Designing a minibinder against a DUF3077 domain-containing protein

The target was a small protein containing DUF3077, a domain of unknown function. Its binding site was mostly helical and mixed exposed hydrophobic side chains with histidines and acidic residues. The binder was an 84-residue miniprotein. All structures and binding effects described here came from computation, and none was measured.

Target sequence: MTEKDTAAADADNEQQRLADLAEIGDVDLSQYAPGTFGCHEAMHTASIMLDMTDDQLLQHPAILSNPDFYRLAGEVHEALFALYQAIGEKHLVD

Starting binder sequence: MSLGKYSIEELIEYAKHEGRRIVKAGTSPRYTRKETIKRIRYNYMFLARLLSDNPEIAKLLKKLMKEDIETFLKLKKEREEREQ

Structure prediction before any mutation:
Amino acid sequence: MTEKDTAAADADNEQQRLADLAEIGDVDLSQYAPGTFGCHEAMHTASIMLDMTDDQLLQHPAILSNPDFYRLAGEVHEALFALYQAIGEKHLVD
Amino acid sequence: MSLGKYSIEELIEYAKHEGRRIVKAGTSPRYTRKETIKRIRYNYMFLARLLSDNPEIAKLLKKLMKEDIETFLKLKKEREEREQ
């Protein structure tokens, strides 16, 4: 990806994030900040998803038999693990 | 302490259930021992800090964490021996 393509993708992602944020409406966001149980729930969800990716997708014969599918599923696992770690680190910092 | 929809007892059971899941899932060859121990710590240490106003509950959560780490290391070794 070129720098121009990355910048455009980042802008599109931020635009979608703000739209999604607006759609949730009257949610008290302070209940989901790092250090809250709401944030812990997000960490727990990521923890389940990364293990399901390892245990189900990365062990699935359709994925194992296709190098491109296996590489993509591995990238999904890596991203989920990075997300889990990012939440966990922010969550445990006072 | 208001933690949304959960009582303190429910939070302890939540942590125990997730801890058992992490212990089993963490034996996967995809994870290092260090990574899984960190995940076990994340599961318990937030709640121990959140509930630190009750030192006996915080102490219990830390005890449960140490038990899960011990169980994990045993199961990880057994799996490695079985698969190698």

At the start, the binder's first helix lay along target Phe37, His44 and Ser47, the following loop reached target Asp54 and His77, and the second helix ran past target Tyr84 toward Leu92. In each round, a script mutated the best binder so far, called the template, and the variant was compared with it.

Round 1 introduced R30M/R39A. Binder Arg30, in the loop, had formed a salt bridge with target Asp54, hydrogen-bonded to Tyr70 and rested against Leu58 and His77. Binder Arg39, in the second helix, had paired with target Asp51, hydrogen-bonded to Ser47 and touched Phe81 and Tyr84. The calculation strongly disfavored the variant and found no reliable binding mode. Neither methionine nor alanine can form a salt bridge, so lost charge pairing was a likely cause, although the two mutations could not be separated.

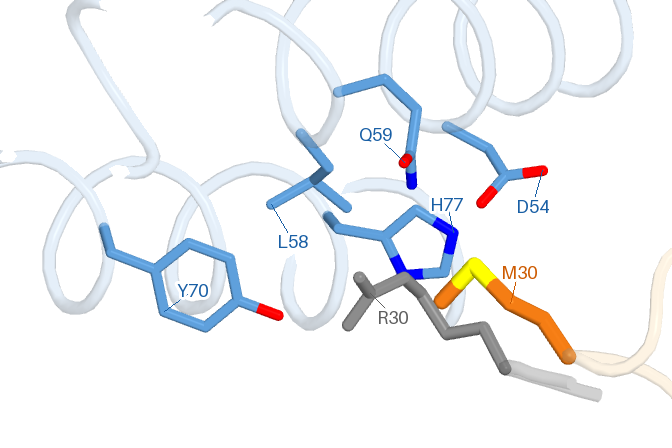
R30M near target Asp54, Leu58, Gln59, Tyr70 and His77, with the old side chain gray, the new one orange and target residues blue. These views use one predicted model apiece and draw its polar contacts as dashes; some don't hold up in repeat predictions, and the text doesn't count them.

Round 2 tested R21L/Y31K/R39M. Like Arg39, binder Arg21 in the first helix had engaged target Ser47 and Asp51, while binder Tyr31 in the loop had hydrogen-bonded to target Asp51 and His77 and leaned on Leu50. The combination was predicted to be very harmful, and the complex could not be modelled with confidence. All three original partners of target Asp51 had been replaced, and the new lysine apparently could not compensate.

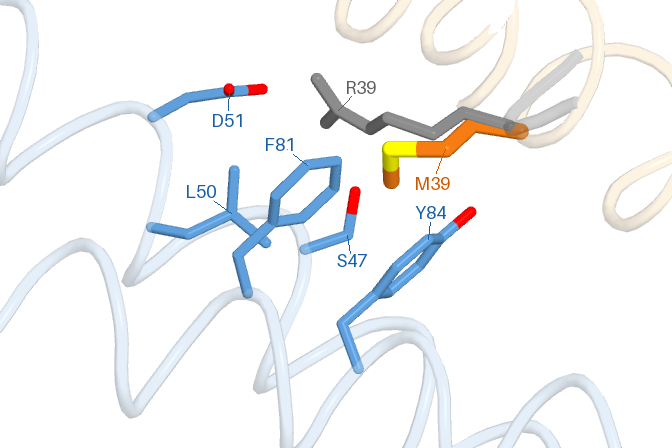
R39M, laid onto the earlier design's pose, with target Ser47, Leu50, Asp51, Phe81 and Tyr84.

In round 3 the mutations were M1G/Y42W. Binder Met1 had made no lasting contact, whereas Tyr42, in the second helix, had lain against target Met43, Tyr84, Gly88 and Leu92. The modelled interface improved, and the variant became the template. Trp42 kept those partners and added target Gln85 and Glu89, although binder Arg39 lost its contact with target Phe81. A glycine leaves room on a helix surface, and the broad indole ring probably covered the area around target Gly88 more fully. Gly1 made no steady contact.

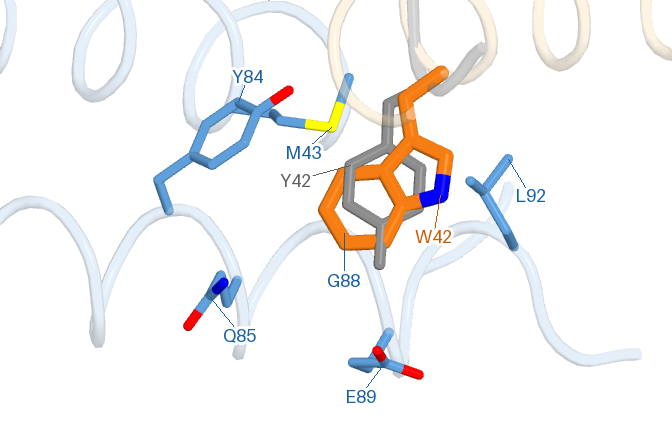
Y42W with target Met43, Tyr84, Gln85, Gly88, Glu89 and Leu92.

Round 4 applied E35D/R39Q/R49N along the second helix. Binder Glu35 had touched target Phe81, Arg39 had held Ser47 and Asp51, and Arg49 had bonded to the backbone of target Leu92 and paired with Asp94. These changes were predicted to diminish binding sharply. Asp35 still touched target Phe81, but Gln39 retained only Tyr84 and Asn49 lost contact. Neighboring hydrogen bonds also vanished, including that from binder Tyr31 to target Asp51. Neutral amides evidently made poor substitutes for arginines facing acidic residues.

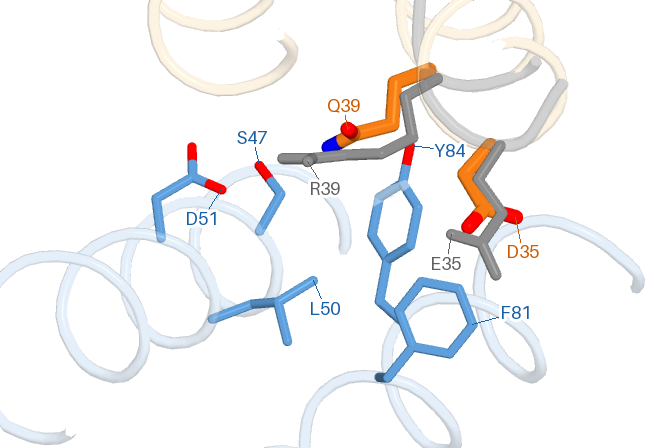
R39Q and E35D with target Ser47, Leu50, Asp51, Phe81 and Tyr84.

Round 5 combined R21K/S28D/R39Q. Both binder arginines had bonded to target Ser47 and Asp51, and Ser28, in the loop, had hydrogen-bonded to target Asp54. The variant was heavily disfavored by the calculation, which gave no trustworthy arrangement of the two chains. Glutamine removed a positive charge, lysine offered fewer hydrogen-bonding groups than arginine, and Asp28 would have faced another acid. Any of these could have contributed.

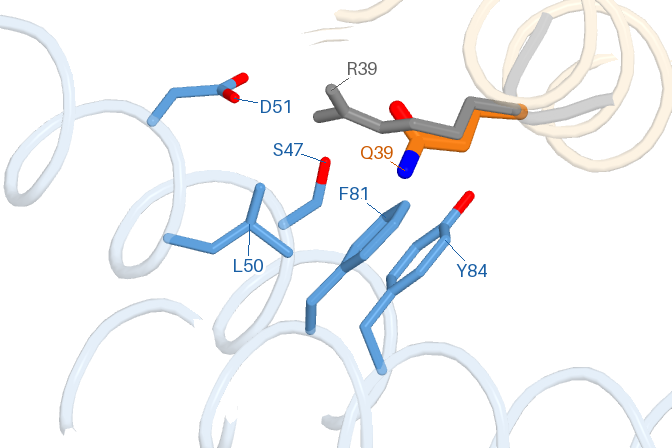
R39Q, laid onto the earlier design's pose, with target Ser47, Leu50, Asp51, Phe81 and Tyr84.

Round 6 brought S2N/S28N/R49Y. Binder Ser2 had touched target Phe37, Ser28 had bonded to Asp54, and Arg49 had reached Leu92 and Asp94. The modelled interface deteriorated. Asn28 preserved its hydrogen bond, but Asn2 only grazed target Gln31, Tyr49 found no stable partner, and binder Arg30 slipped from target Leu58 and Tyr70. The loss may have reflected weaker attachment at both ends of the site.

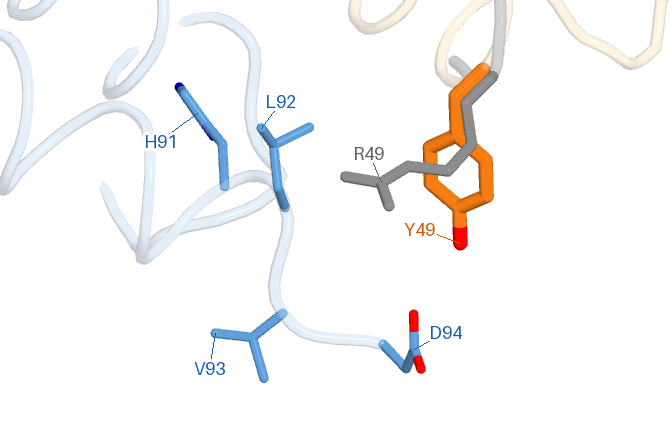
R49Y with target His91, Leu92, Val93 and Asp94.

The mutations of round 7 were K38Q/L51F, both in the second helix. Binder Lys38 had only brushed target Glu89 in this template, and Leu51 had no steady contact. The pair was predicted to be harmless, with no clear gain, so the template was kept. Gln38 formed a hydrogen bond with target Gln85, while Phe51 stayed out of the interface. One exposed polar contact had apparently been traded for another of similar value.

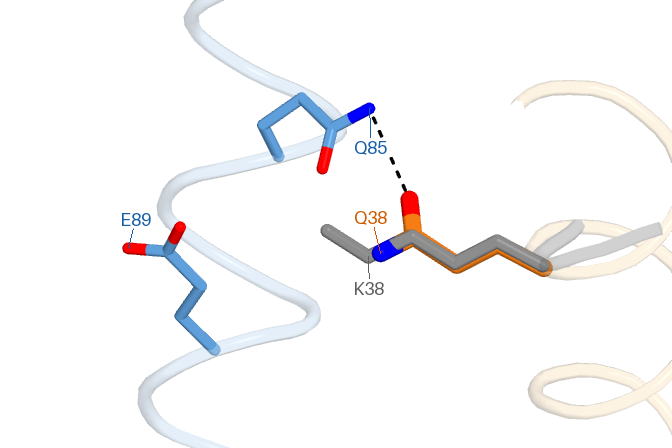
K38Q with target Gln85 and Glu89.

Round 8 tested K5R/R39K/F46M. Binder Lys5 had been free of the target, Arg39 had held target Ser47 and Asp51, and Phe46, in the second helix, had nestled among target Gly35, Thr36, Phe37, His40, His91 and Leu92. The set was predicted to be harmful. Arg5 made no contact and Lys39 reproduced the arginine's interactions, but Met46 kept only target Thr36, His40 and His91. A flexible methionine probably filled this hollow less well than a flat ring. Binder Glu18 and Arg21 also lost hydrogen bonds to target Ser47, so the lysine may have shared responsibility.

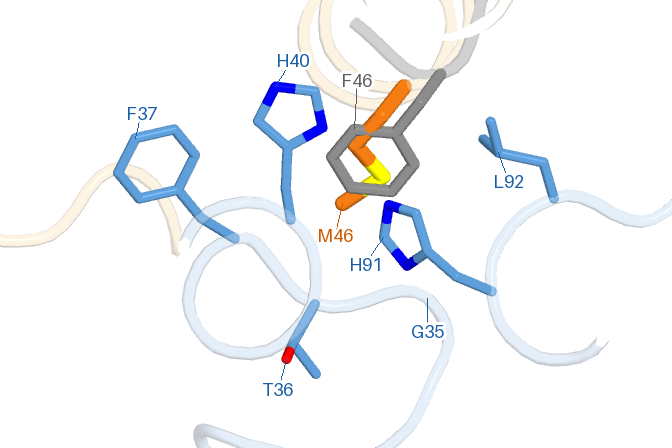
F46M with target Gly35, Thr36, Phe37, His40, His91 and Leu92.

Round 9 made Y14H/W42N/F46T. Binder Tyr14, in the first helix, had contacted target Phe37, His40 and His44, while Trp42 and Phe46 had covered the surfaces around target Gly88 and His91. The calculation disfavored this variant by a wide margin and could not place it reliably. Replacing three large aromatic residues with smaller polar ones presumably removed too much buried surface.

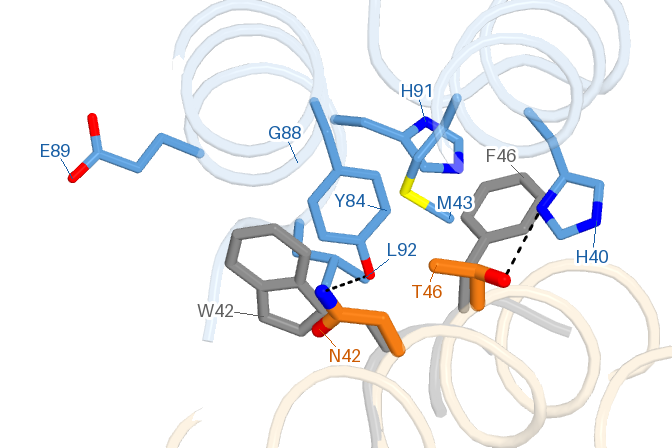
F46T and W42N with target His40, Met43, Tyr84, Gly88, Glu89, His91 and Leu92.

Round 10 introduced V23A/M45L/L47F. Binder Val23 and Met45 had lacked steady contacts, and Leu47, in the second helix, had touched target Phe37. The mutations were predicted to boost binding, and all three entered the template. Leu45 now met target Leu92, Phe47 contacted both Phe37 and His40, and Ala23 remained outside the interface. The backbone of binder Gly1 also bonded to target Tyr32 and Glu41, while binder Tyr14 and Phe46 gave up some contacts. Better hydrophobic and aromatic packing was a plausible explanation, but no single mutation could be credited.

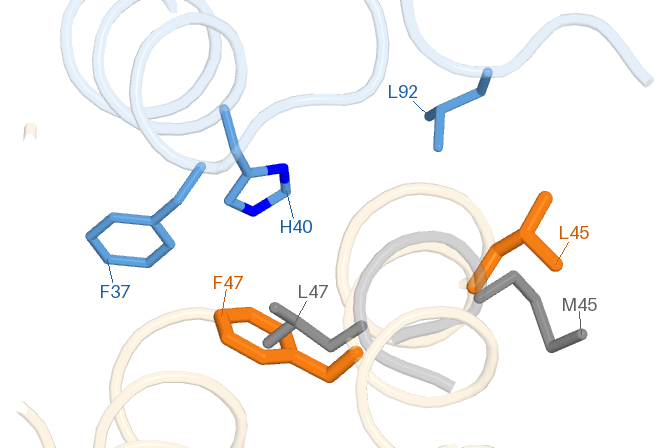
L47F and M45L with target Phe37, His40 and Leu92.

In round 11 the changes were G1N/L3I/Y31E. Binder Gly1 had bonded to target Tyr32 and Glu41, Leu3 had touched Phe37, and Tyr31 had engaged Leu50, Asp51 and His77. This set was predicted to diminish binding. Asn1 merely skimmed target Gln31, and Ile3 lost contact. Glu31 touched target Phe81 but placed a negative charge close to Asp51, so repulsion probably added to the cost of losing the tyrosine's ring and hydroxyl.

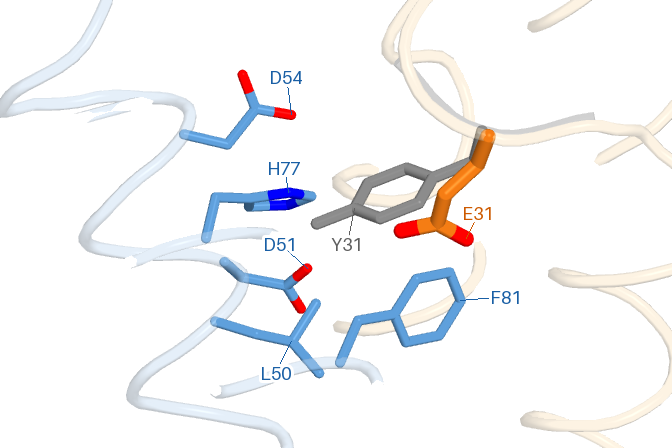
Y31E with target Leu50, Asp51, Asp54, His77 and Phe81.

Round 12 examined Y31L/R39N/R49T. Binder Tyr31 and Arg39 had converged on target Asp51, and Arg49 had bonded to the backbone of target Val93 and paired with Asp94. The result was predicted to be very harmful, and no dependable complex emerged. Leucine cannot supply tyrosine's hydrogen bonds, and asparagine and threonine lack arginine's reach and charge, which probably left the target's acids poorly matched.

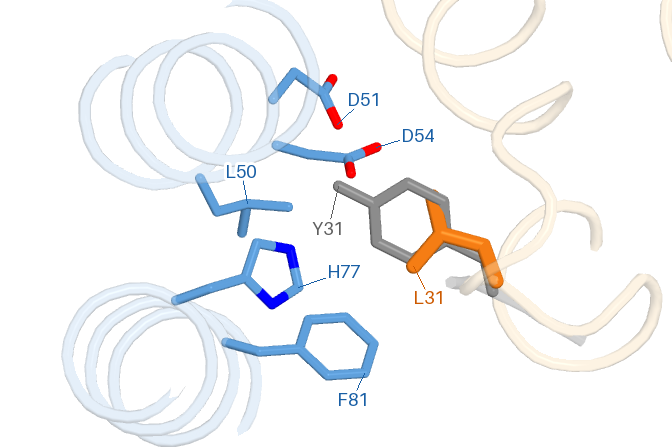
Y31L, laid onto the earlier design's pose, with target Leu50, Asp51, Asp54, His77 and Phe81.

Round 13 applied G1T/R30Y/F46Q. Binder Gly1 had bonded to target Tyr32 and Glu41, Arg30 had paired with Asp54, and Phe46 had rested on Thr36, Phe37, His40 and His91. The modelled interface deteriorated severely. Thr1 lost contact, and Tyr30 kept target Leu58 and Tyr70 but not Asp54 or His77. Gln46 hydrogen-bonded to target His40 and His91, yet target Phe37 lost its packing with binder positions 14, 46 and 47. The new hydrogen bonds apparently could not repay the lost salt bridge and hydrophobic contact.

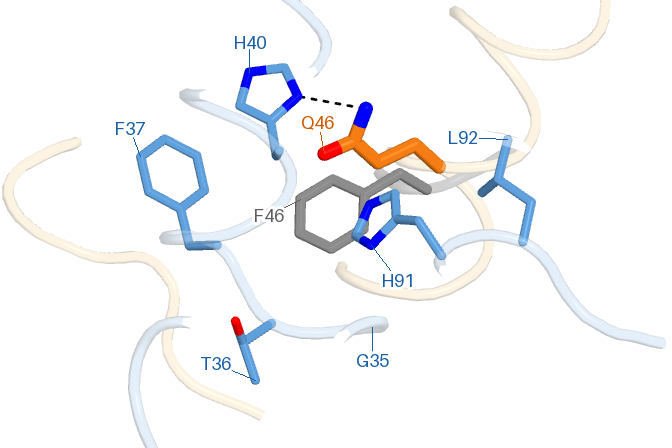
F46Q with target Gly35, Thr36, Phe37, His40, His91 and Leu92.

Round 14 tested L3S/R21K/L45V. Binder Leu3 had touched target Phe37, Arg21 had engaged Ser47, Ile48 and Asp51, and Leu45 had met Leu92. The calculation strongly disfavored the combination. Ser3 and Lys21 had no steady partners, Val45 scarcely reached target Leu92, and binder Glu18 and Arg49 lost polar contacts. Although lysine kept the charge, it seemed unable to replace a guanidinium group that had bonded to several target atoms at once. The two shortened side chains may have added to the loss.

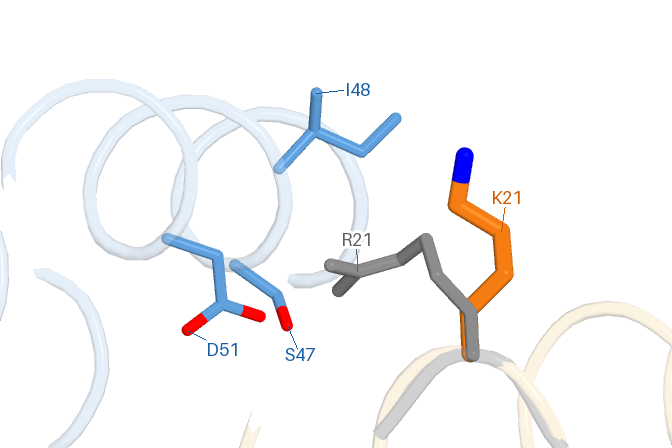
R21K with target Ser47, Ile48 and Asp51.

Round 15 paired W42Y/E67R. Binder Trp42 had spread across the surface around target Gly88, while Glu67, in the third helix, had no steady contact. The pair was predicted to be harmful. Tyr42 lacked the contacts with target Gln85 and Glu89, binder Gly1 lost its bond to target Glu41, and Arg67 touched nothing on the target. Together with round 3, this reversal suggested that the larger ring mattered, although neither round changed it alone.

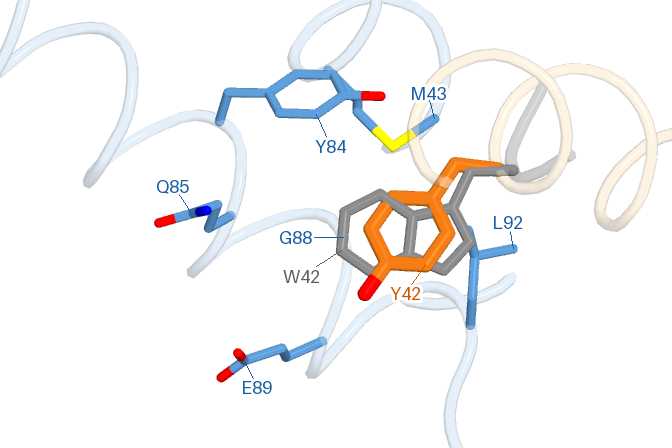
W42Y with target Met43, Tyr84, Gln85, Gly88, Glu89 and Leu92.

Round 16 made Y14E/E35D. Binder Tyr14 had lain against target Phe37 and His44, and Glu35 against Phe81. The modelled interface was about as good as before, and the template stayed. Asp35 kept its contact, while Glu14 only brushed target His40 and His44. Binder Gly1 and Leu3 disengaged, but Leu50 gained target Phe37. The contacts did not fully explain this tolerance, which hinted that positions 14 and 35 were not the main causes of the losses in rounds 9 and 4.

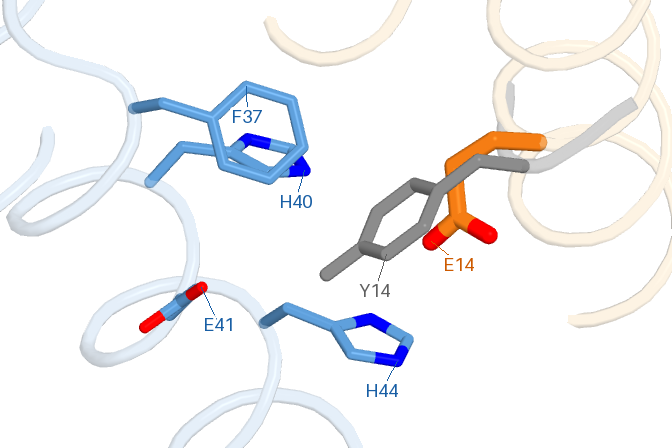
Y14E with target Phe37, His40, Glu41 and His44.

Round 17 combined K5D/K38Q/M65E. Binder Lys5, near the amino terminus, and Met65, in the third helix, had no steady contacts, and Lys38 had grazed target Glu89. The set was predicted to be helpful and became the template. Gln38 again hydrogen-bonded to target Gln85, Asp5 and Glu65 stayed clear of the target, and binder Gly1 and Arg49 lost some polar contacts. Because K38Q had brought no clear gain alongside L51F in round 7, the contacts left this improvement largely unexplained.

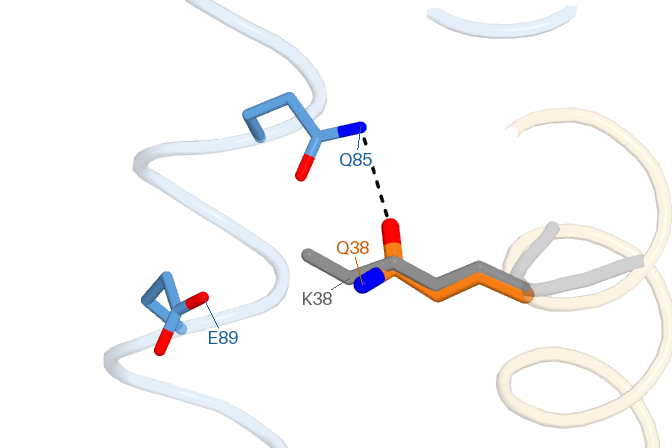
K38Q with target Gln85 and Glu89.

Round 18 introduced R41E/L50Q/E70K. None of the original residues, binder Arg41 and Leu50 in the second helix and Glu70 in the third, had steadily touched the target. The changes were predicted to be harmless but offered no advantage, and they were not kept. Gln50 just reached target Gly35, while Glu41 and Lys70 of the binder made no contact. The charge reversals were probably tolerated because they lay outside the interface.

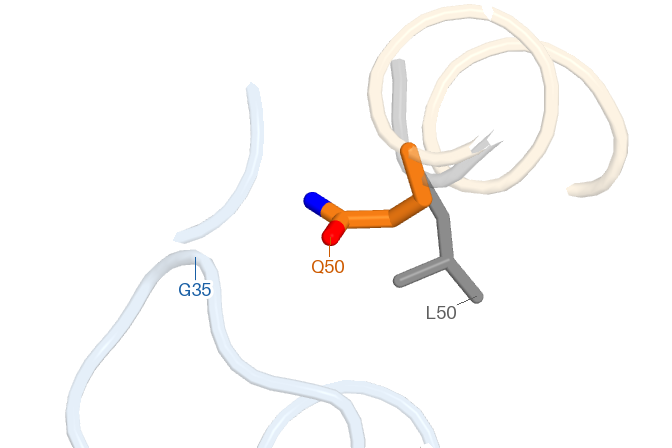
L50Q with target Gly35.

The best design was the template from round 17, carrying M1G/K5D/V23A/K38Q/Y42W/M45L/L47F/M65E. The calculation favored it greatly over the starting binder and modelled its interface with confidence.

Final binder sequence: GSLGDYSIEELIEYAKHEGRRIAKAGTSPRYTRKETIQRIRWNYLFFARLLSDNPEIAKLLKKLEKEDIETFLKLKKEREEREQ

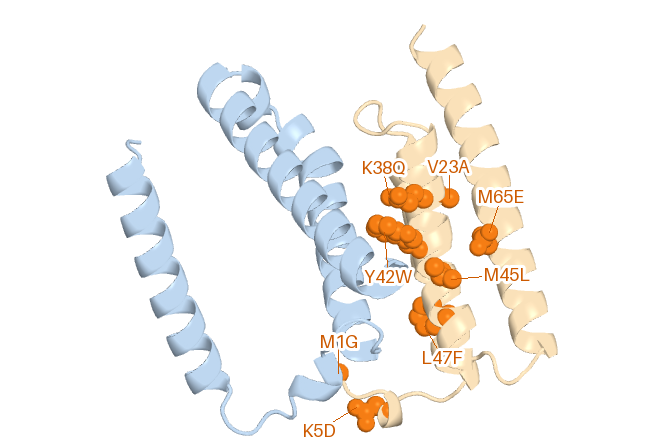
The whole final complex, with the target pale blue, the binder pale orange and side chains that differ from the start as orange spheres.

The predictions favored a binder that met the target's acidic patch with positive charge and hydrogen bonds. That meant binder Arg21 and Arg39 at target Ser47 and Asp51, Arg30 at target Asp54, and Tyr31 between target Asp51 and His77. Beside this patch they favored large hydrophobic side chains: binder Trp42 over target Gly88, Phe46 and Phe47 against target Phe37 and His40, and Leu45 on target Leu92. Binder Arg49 near the target's carboxyl terminus also appeared worth keeping, while positions 14, 35 and 38 allowed some variation.

The calculations argued against neutralizing the interface arginines, assuming lysine could replace them, placing acids near target Asp51 or Asp54, and making the aromatic residues at binder positions 42 and 46 smaller or polar. Since every round changed several residues, these preferences were better supported as a pattern than for any single position.